# Single edits to a minibinder against a YbjN domain-containing protein

The target was a YbjN domain-containing protein from Komagataeibacter.

Target sequence: MKFDCEIKIIGNEKEAFCHMVDLMKDIGFSLFDHNGVIVSLVFDGDHNVAQWNVPKNEMLDKRPRDLTCLNKGSIDDFYRDIGNGCLKNIQFWRELGHNLFVTWQVKDSYVLYEIGLDGWNKEESIQIVSGMVRFILEFYKGARDLDNVFSLSTE

Starting binder, 84 residues: EETVANLGLDEDDEDAAKRVYSAVKGRLTLRKSFLGKDPERAVALLELLSAVFIAGNFDAEDDPNRKEKVIAALAKAIKEFKAQ

The two are predicted to dock like this:
Amino acid sequence: MKFDCEIKIIGNEKEAFCHMVDLMKDIGFSLFDHNGVIVSLVFDGDHNVAQWNVPKNEMLDKRPRDLTCLNKGSIDDFYRDIGNGCLKNIQFWRELGHNLFVTWQVKDSYVLYEIGLDGWNKEESIQIVSGMVRFILEFYKGARDLDNVFSLSTE
Amino acid sequence: EETVANLGLDEDDEDAAKRVYSAVKGRLTLRKSFLGKDPERAVALLELLSAVFIAGNFDAEDDPNRKEKVIAALAKAIKEFKAQ
């Protein structure tokens, strides 16, 4: 079963992304994988993955070995890349091999996020979506200038 | 806006469920007008309907009548919500 959430977050790309990180943290997901690495999927010449905050002396988990990786630098470099509009997607992590895949489109006054719930069971999907609903409604308490701030769909 | 007050569940529960359930892509949508004068009640309703939407689609995953079954489940949930 394949569910997608769409969420509008007010702000420029960097501001909205910081709120998306807060939302994800509130519902139990980290920007950082189990190695402390920030990961985006890319196809950039010889690379499939962009990574930030890669440990200098740590052997990575075996999963990254299946992909050609480009190490993009520090956490500060990541937020610079977000602010420059260089990214199209990110992964948020809860457990090893369990993630939410997030893409987005930048608009004039908000960012439209799409969050995929692939591979989550019924109970997990309900808990994740309930957390998103509560965050979005609290975030937009009293707001009057946005329509369709939350959407949940399936194929 | 007054449209939030008009979502006050005066409609037939099936008609309300059909409006909540979009026919295109099986979509449940929250409009700005839904966040109305009672945000705690709006949160409770959206959480309930989201849970029913997810559970209904999982429970009827291989059923050719999935859409109709999910609409019926949403209508039942709306009816029970009104009774609170």
């Amino acid at each position: 079963m394949k569910f997608d959430c769409e969420i509008k977050i007010i702000g420029n790309e960097k501001e909205a992304f910081c709120h998306m990180v807060d939302l994800m943290k509130d519902i139990g997901f980290s920007l950082f994988d189990h190695n402390g690495v920030i990961v985006s999927l890319v196809f950039d010449g010889d690379h499939n993955v962009a990574q930030w905050n890669v440990p200098k002396n740590e052997m990575l988990d075996k999963r990254p070995r299946d992909l050609t990786c480009l190490n993009k630098g520090s956490i500060d470099d990541f937020y610079r890349d977000i602010g420059n509009g260089c990214l199209k997607n990110i992964q948020f992590w809860r457990e090893l091999g369990h993630n939410l895949f997030v893409t987005w489109q930048v608009k004039d006054s908000y960012v439209l996020y799409e969050i995929g719930l692939d591979g989550w069971n019924k109970e997990e999907s309900i808990q994740i979506v309930s957390g998103m609903v509560r965050f979005i409604l609290e975030f937009y308490k009293g707001a009057r200038d946005l329509d369709n701030v939350f959407s949940l769909s399936t194929e | 806006e007054e449209t939030v007050a008009n979502l006050g569940l005066d409609e037939d529960d099936e008609d309300a469920a059909k409006r909540v359930y979009s026919a295109v892509k099986g979509r449940l949508t929250l409009r700005k007008s839904f966040l109305g004068k009672d945000p705690e009640r709006a949160v409770a309703l959206l959480e309930l309907l989201s849970a029913v939407f997810i559970a209904g689609n999982f429970d009827a995953e291989d059923d050719p009548n999935r859409k109709e079954k999910v609409i019926a489940a949403l209508a039942k949930a709306i009816k029970e919500f009104k009774a609170q």

All structures were computed models, and the binding outcomes drawn from them were predictions, not measurements.

## V43I

Val43, in the binder's first helix, rested against target Arg134 and Leu137. Lengthening it to isoleucine left predicted binding essentially unchanged. Ile43 kept both partners and also reached target Glu138, so this pose apparently had room for an extra methylene group but no need of it. The starting design remained the parent, the best design so far and the base for further edits.

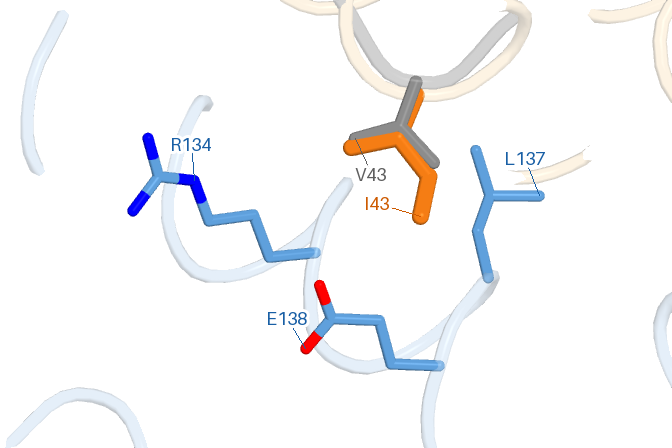
V43I beside target Arg134, Leu137 and Glu138, with the old side chain in gray, the new one in orange and target residues in blue. These views use one predicted model apiece and draw its polar contacts as dashes; the text goes by what most predictions agree on, which may be fewer bonds.

## L28P

Leu28, in the binder's second strand, formed a backbone hydrogen bond with target Leu152. Proline here produced a large predicted loss and was discarded. The strand slipped along the target: Pro28 paired with Thr154, and binder Leu30 moved from target Phe150 to Leu152. Binder Arg27 also lost its salt bridge to target Glu6. Proline has no amide hydrogen and restricts the backbone, which probably made it a poor fit for a paired strand.

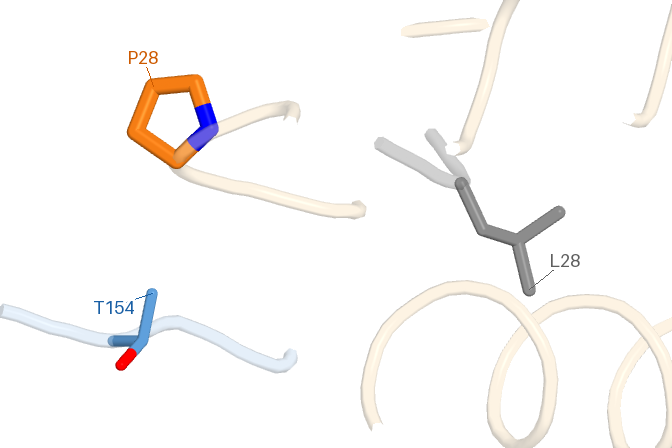
L28P with target Thr154.

## K25R

Binder loop residue Lys25 only grazed target Ser153 and Thr154. With arginine in its place, predicted binding held steady, and the parent was retained. Arg25 merely brushed Thr154, consistent with a peripheral site where either positive side chain served.

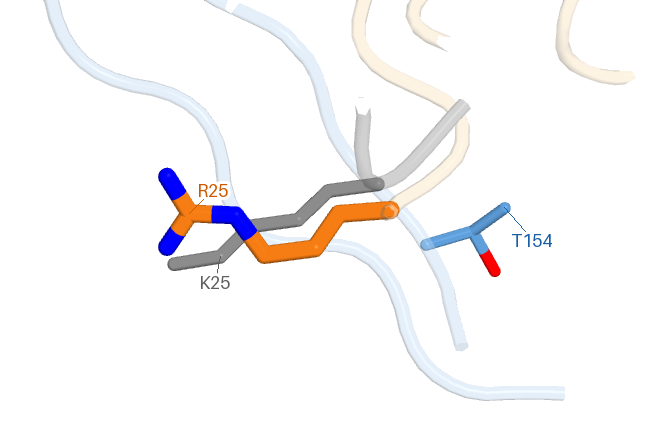
K25R near target Thr154.

## A17P

Ala17 lay in a binder loop and had no persistent contact with the target. Its replacement by proline gave a predicted gain, and this variant became the parent. Pro17 made no steady contact either. Elsewhere, binder Glu47 shifted its packing from target Val133 to Ser130, while binder Arg27 and Ala51 lost contact with target Glu6 and Ile126, respectively. These changes did not explain the gain; proline may have stiffened the loop in a favorable shape.

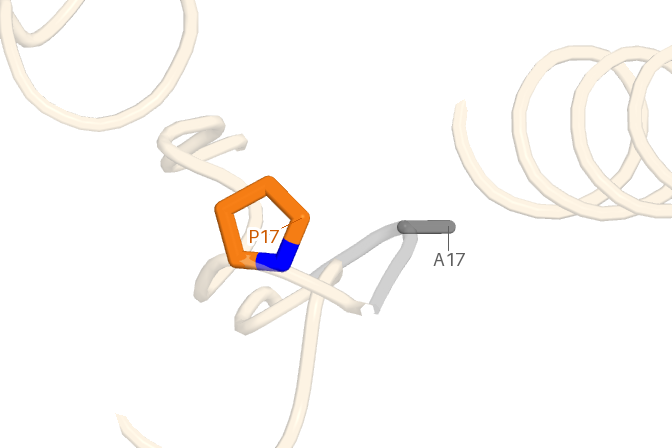
A17P, with no target residue close enough to be drawn.

## V43I with Pro17

In the new parent, binder Val43 lay against target Leu137. This time isoleucine was predicted to diminish binding sharply, and it was dropped. The binder adopted a different pose, in which Ile43 had no stable partner. The contacts gave no clear cause, but the contrast with the earlier V43I variant suggested that tolerance of extra bulk depended on the rest of the binder.

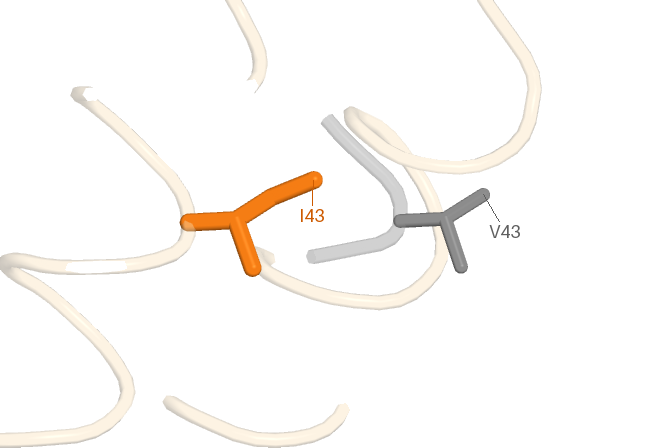
V43I in the Pro17 background, with no target residue within drawing range.

## R27F

Arg27, on the binder's second strand, leaned on target Ser153. A large predicted loss followed its exchange for phenylalanine, so the parent stood. The variant could not be placed on the target with confidence, leaving no new contacts to interpret. Plausibly, a rigid, uncharged ring was ill suited to a polar spot near acidic target residues such as Glu6.

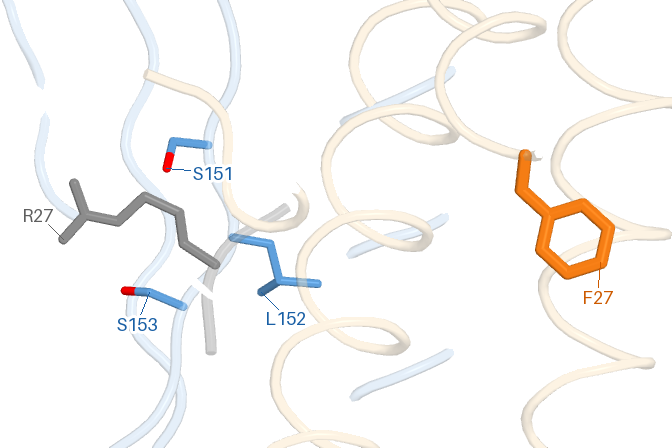
R27F alongside target Ser151, Leu152 and Ser153.

## A42T

Ala42, in the binder's first helix, had no lasting target contact. Threonine brought neither a predicted gain nor a loss and was not kept. Thr42 likewise stayed clear of the target, which probably left its hydroxyl group with nothing to contribute to the interface.

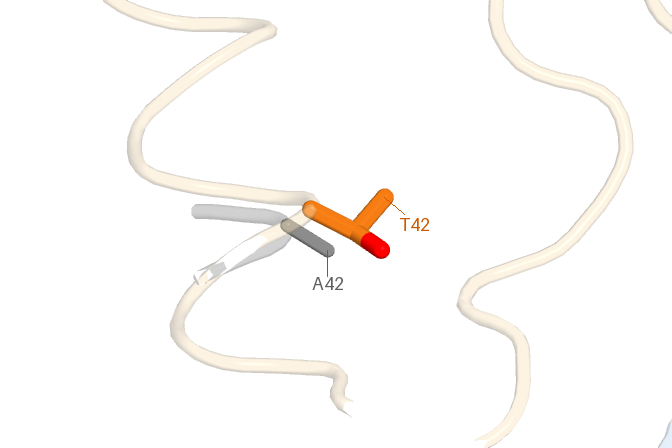
A42T, with no target residue near enough to show.

## S50F

Ser50, in the same binder helix, lightly touched a hydrophobic patch formed by target Val129, Val133, Phe150 and Leu152. Phenylalanine was predicted to diminish binding and was rejected. The ring did pack against these residues, but the pose shifted, separating binder Phe53 from target Ser153 and breaking the hydrogen bond from binder Arg66 to target Glu155. Although its chemistry matched the patch, the ring was probably too large for the space.

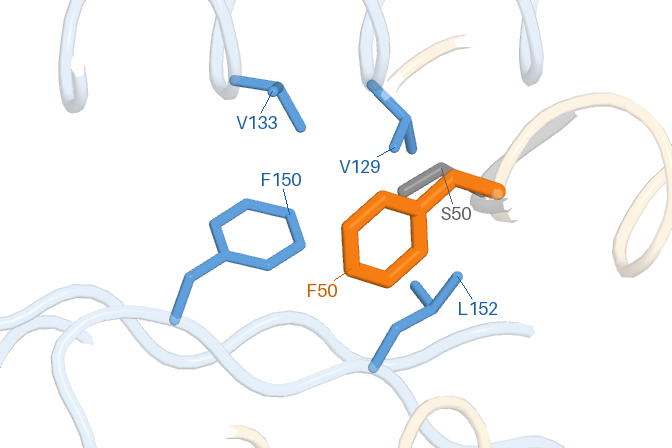
S50F with target Val129, Val133, Phe150 and Leu152.

## F53Y

Phe53, further along the binder's first helix, nestled against target Phe3, Leu152, Ser153 and Thr154. The tyrosine variant was level with the parent in predicted binding and did not replace it. Tyr53 preserved the packing and added a hydrogen bond to the backbone of Thr154. The shared ring presumably did the work, while the new bond may only have repaid the cost of taking the hydroxyl out of water.

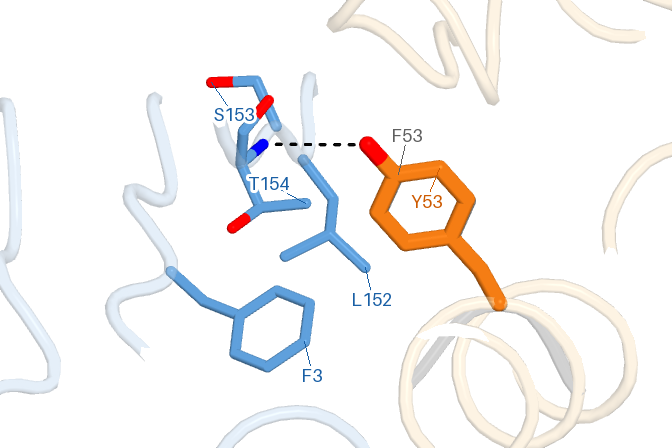
F53Y with target Phe3, Leu152, Ser153 and Thr154.

## R27K

Binder Arg27, which packed against target Ser153, was next replaced by lysine. Predicted binding hardly moved, and arginine was retained. Lys27 kept the Ser153 contact, and binder Leu30 gained a backbone hydrogen bond with target Val149. Taken with R27F, this suggested that the site favored a flexible, positive side chain without requiring arginine itself.

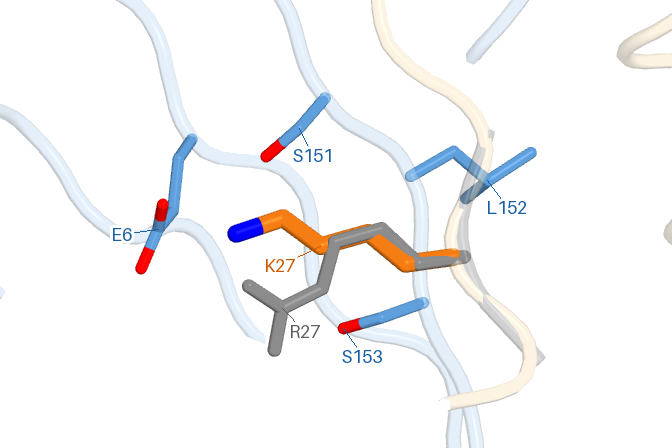
R27K with target Glu6, Ser151, Leu152 and Ser153.

## E61F

Glu61, in the binder loop after the first helix, lay against target Met1 and hydrogen-bonded to its backbone. Phenylalanine caused a large predicted loss and was set aside. The binder docked differently, with Phe61 making no consistent contact. A phenyl ring cannot reproduce the glutamate's hydrogen bond, so the edit likely removed an anchor at the start of the target chain.

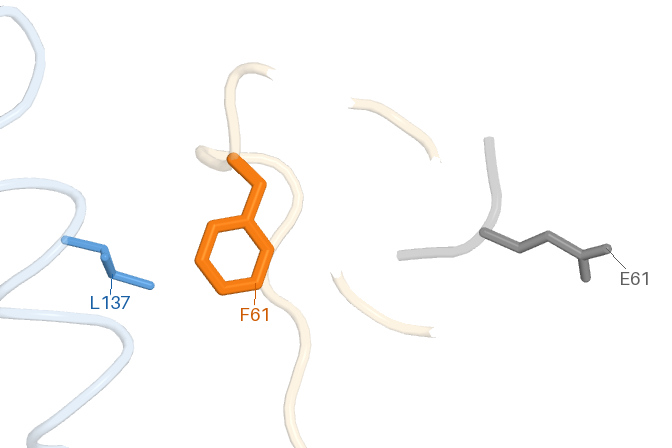
E61F with target Leu137.

## R31A

Arg31, in the binder's second strand, made only glancing contact with target Asn148. Trimming it to alanine was predicted to diminish binding greatly, and the edit was abandoned. No reliable pose emerged. So light a contact did not account for the loss; arginine may have supported the strand's shape or supplied a useful charge near target Asp147.

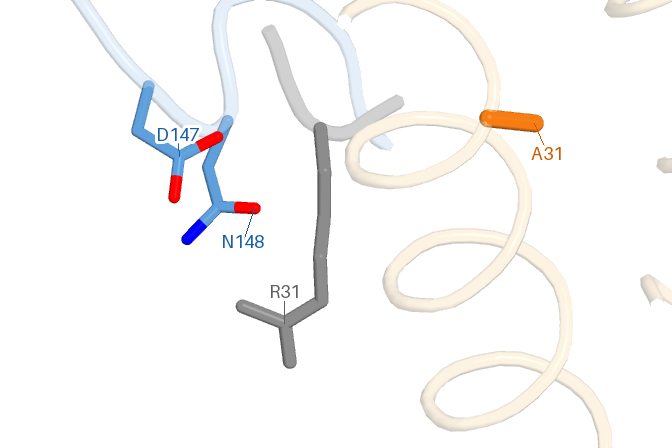
R31A near target Asp147 and Asn148.

## E61I

Binder Glu61, the hydrogen-bonding partner of target Met1, was changed to isoleucine. The result was a large predicted loss, leaving the parent in place. The binder again took another pose, now with Ile61 against target Leu137. Since aromatic and aliphatic replacements fared alike, greasy contact was probably no substitute for the polar link to Met1.

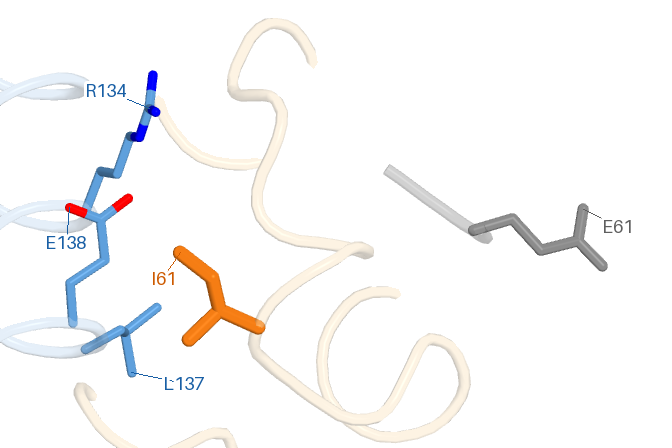
E61I with target Arg134, Leu137 and Glu138.

## L28Y

Binder Leu28, paired through its backbone with target Leu152, was replaced by tyrosine. This made no appreciable difference to predicted binding, and leucine stayed. Tyr28 only skimmed Leu152 and no longer showed the hydrogen bond. That bond alone therefore seemed dispensable, and the earlier loss with proline more likely reflected its constraint on the strand.

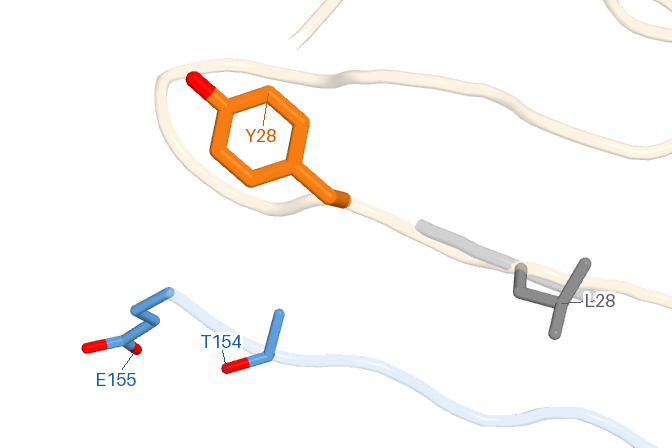
L28Y near target Thr154 and Glu155.

## D59L

Asp59, at the end of the binder's first helix, formed a salt bridge with target Lys122. Leucine proved neutral for predicted binding and was not adopted. Leu59 had no steady partner, while binder Lys32 gained a backbone hydrogen bond with target Val149. The salt bridge may have been worth little, as is common for charge pairs exposed to water.

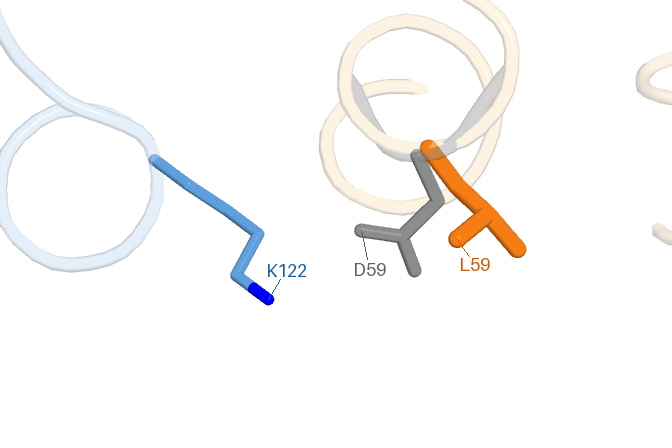
D59L beside target Lys122.

## R66M

Arg66, in the binder's second helix, donated a hydrogen bond to the backbone of Glu155, the last target residue. Methionine led to a large predicted loss and was not carried forward. The pose shifted, Met66 had no regular contact, and binder Phe53 came away from target Thr154. Methionine is long but lacks arginine's charge and hydrogen-bond donors, which probably held this end of the target in place.

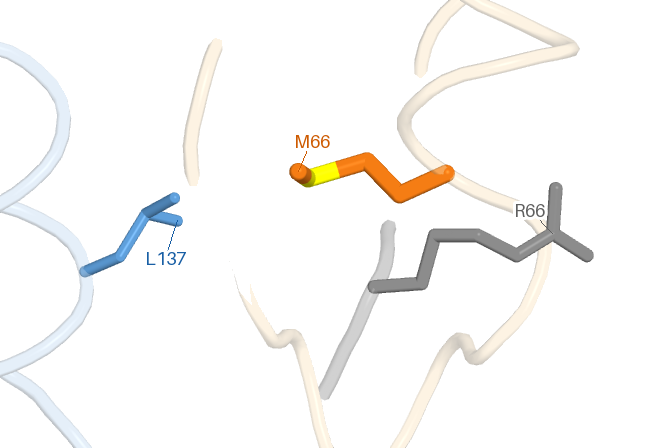
R66M with target Leu137.

## E40D

Glu40, early in the binder's first helix, was in marginal contact with target Lys141. Shortening it to aspartate left predicted binding much as it was, and the parent was kept. Asp40 made no sustained contact, suggesting that the original one had contributed little.

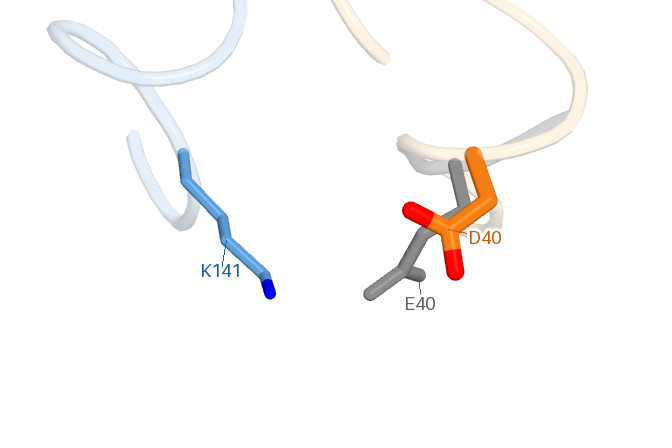
E40D near target Lys141.

## S50Q

Binder Ser50, just touching target Val129, Val133, Phe150 and Leu152, was changed to glutamine. The variant was predicted to diminish binding severely and was discarded. It settled in a different pose, with Gln50 lacking any steady target contact. Both larger replacements had thus fared worse than serine, pointing to limited room, and burying a polar amide among hydrophobic residues may have added to the penalty.

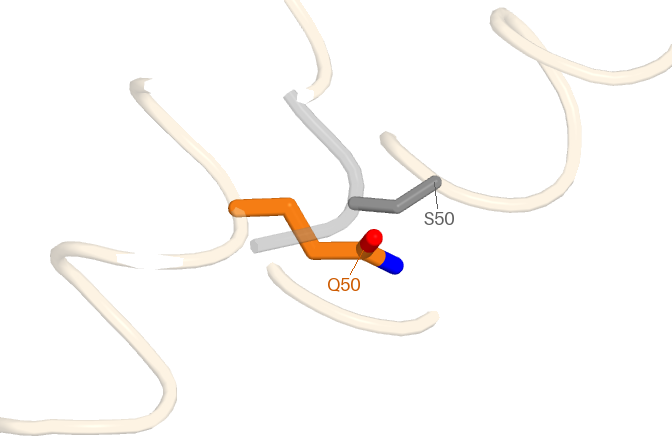
S50Q, with no target residue close enough to appear.

## K32L

Lys32, at the end of the binder's second strand, hydrogen-bonded to the backbone of target Arg144 and lay against Leu146 and Asp147. Leucine was predicted to boost binding, and the edit was kept. Leu32 packed against target Val149 and formed backbone hydrogen bonds with Val149 and Phe150. Binder Ser33 now paired with target Asn148, binder Leu35 met target Tyr140, and binder Arg27 gained a salt bridge to target Glu155. A nonpolar side chain probably let this end of the strand settle against the hydrophobic target strand and extend the pairing.

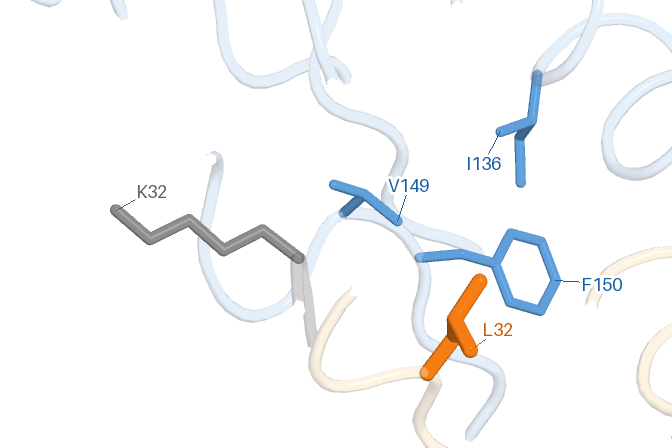
K32L with target Ile136, Val149 and Phe150.

## The final design

The best design overall combined A17P and K32L, and showed a predicted gain over the start with a confidently modeled interface.

Final sequence: EETVANLGLDEDDEDAPKRVYSAVKGRLTLRLSFLGKDPERAVALLELLSAVFIAGNFDAEDDPNRKEKVIAALAKAIKEFKAQ

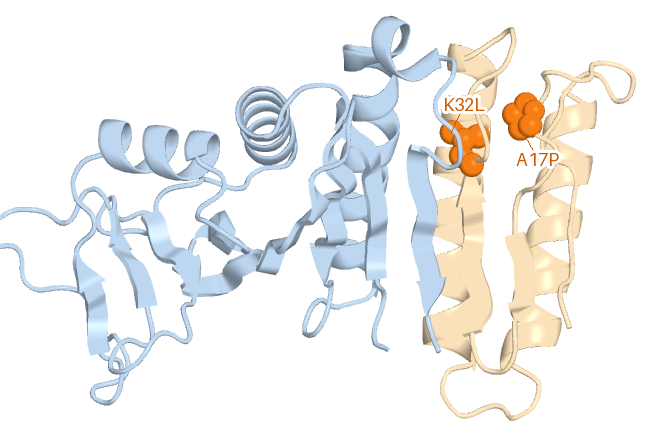
The whole final complex, with the target in pale blue, the binder in pale orange and the side chains that differ from the start as orange spheres.

## What the predictions favor against this target

The predictions favored a binder strand paired with the target's last strand. In the final model, binder Leu28 bonded to target Thr154, Leu30 to Leu152, Leu32 to Val149 and Phe150, and Ser33 to Asn148. The L28P variant had shown the same partners at positions 28 and 30, so that register alone did not appear sufficient. Along the binder strand, the preferred residues were leucine at 32, arginine or lysine at 27, and arginine at 31.

The binder's first helix supplied most of the hydrophobic surface. Its Val43 and Leu46 covered the target patch around Val133, while Phe53, Ile54 and Phe58 gathered around target Phe3. Binder Glu47 added polar links to target Ser130 and Arg134. Of these positions, only 43 and 53 were varied: valine was the safer choice at 43, and phenylalanine or tyrosine served at 53. Nearby, position 50 favored the small serine. Binder Glu61 and Arg66 appeared to secure the two ends of the target chain through hydrogen bonds to the backbones of Met1 and Glu155, and proline at binder position 17 helped from outside the interface.

The models argued against proline at binder position 28, bulk at 50, alanine at 31, and hydrophobic replacements at 27, 61 or 66. The edits tried at binder positions 25, 40, 42 and 59 made little predicted difference.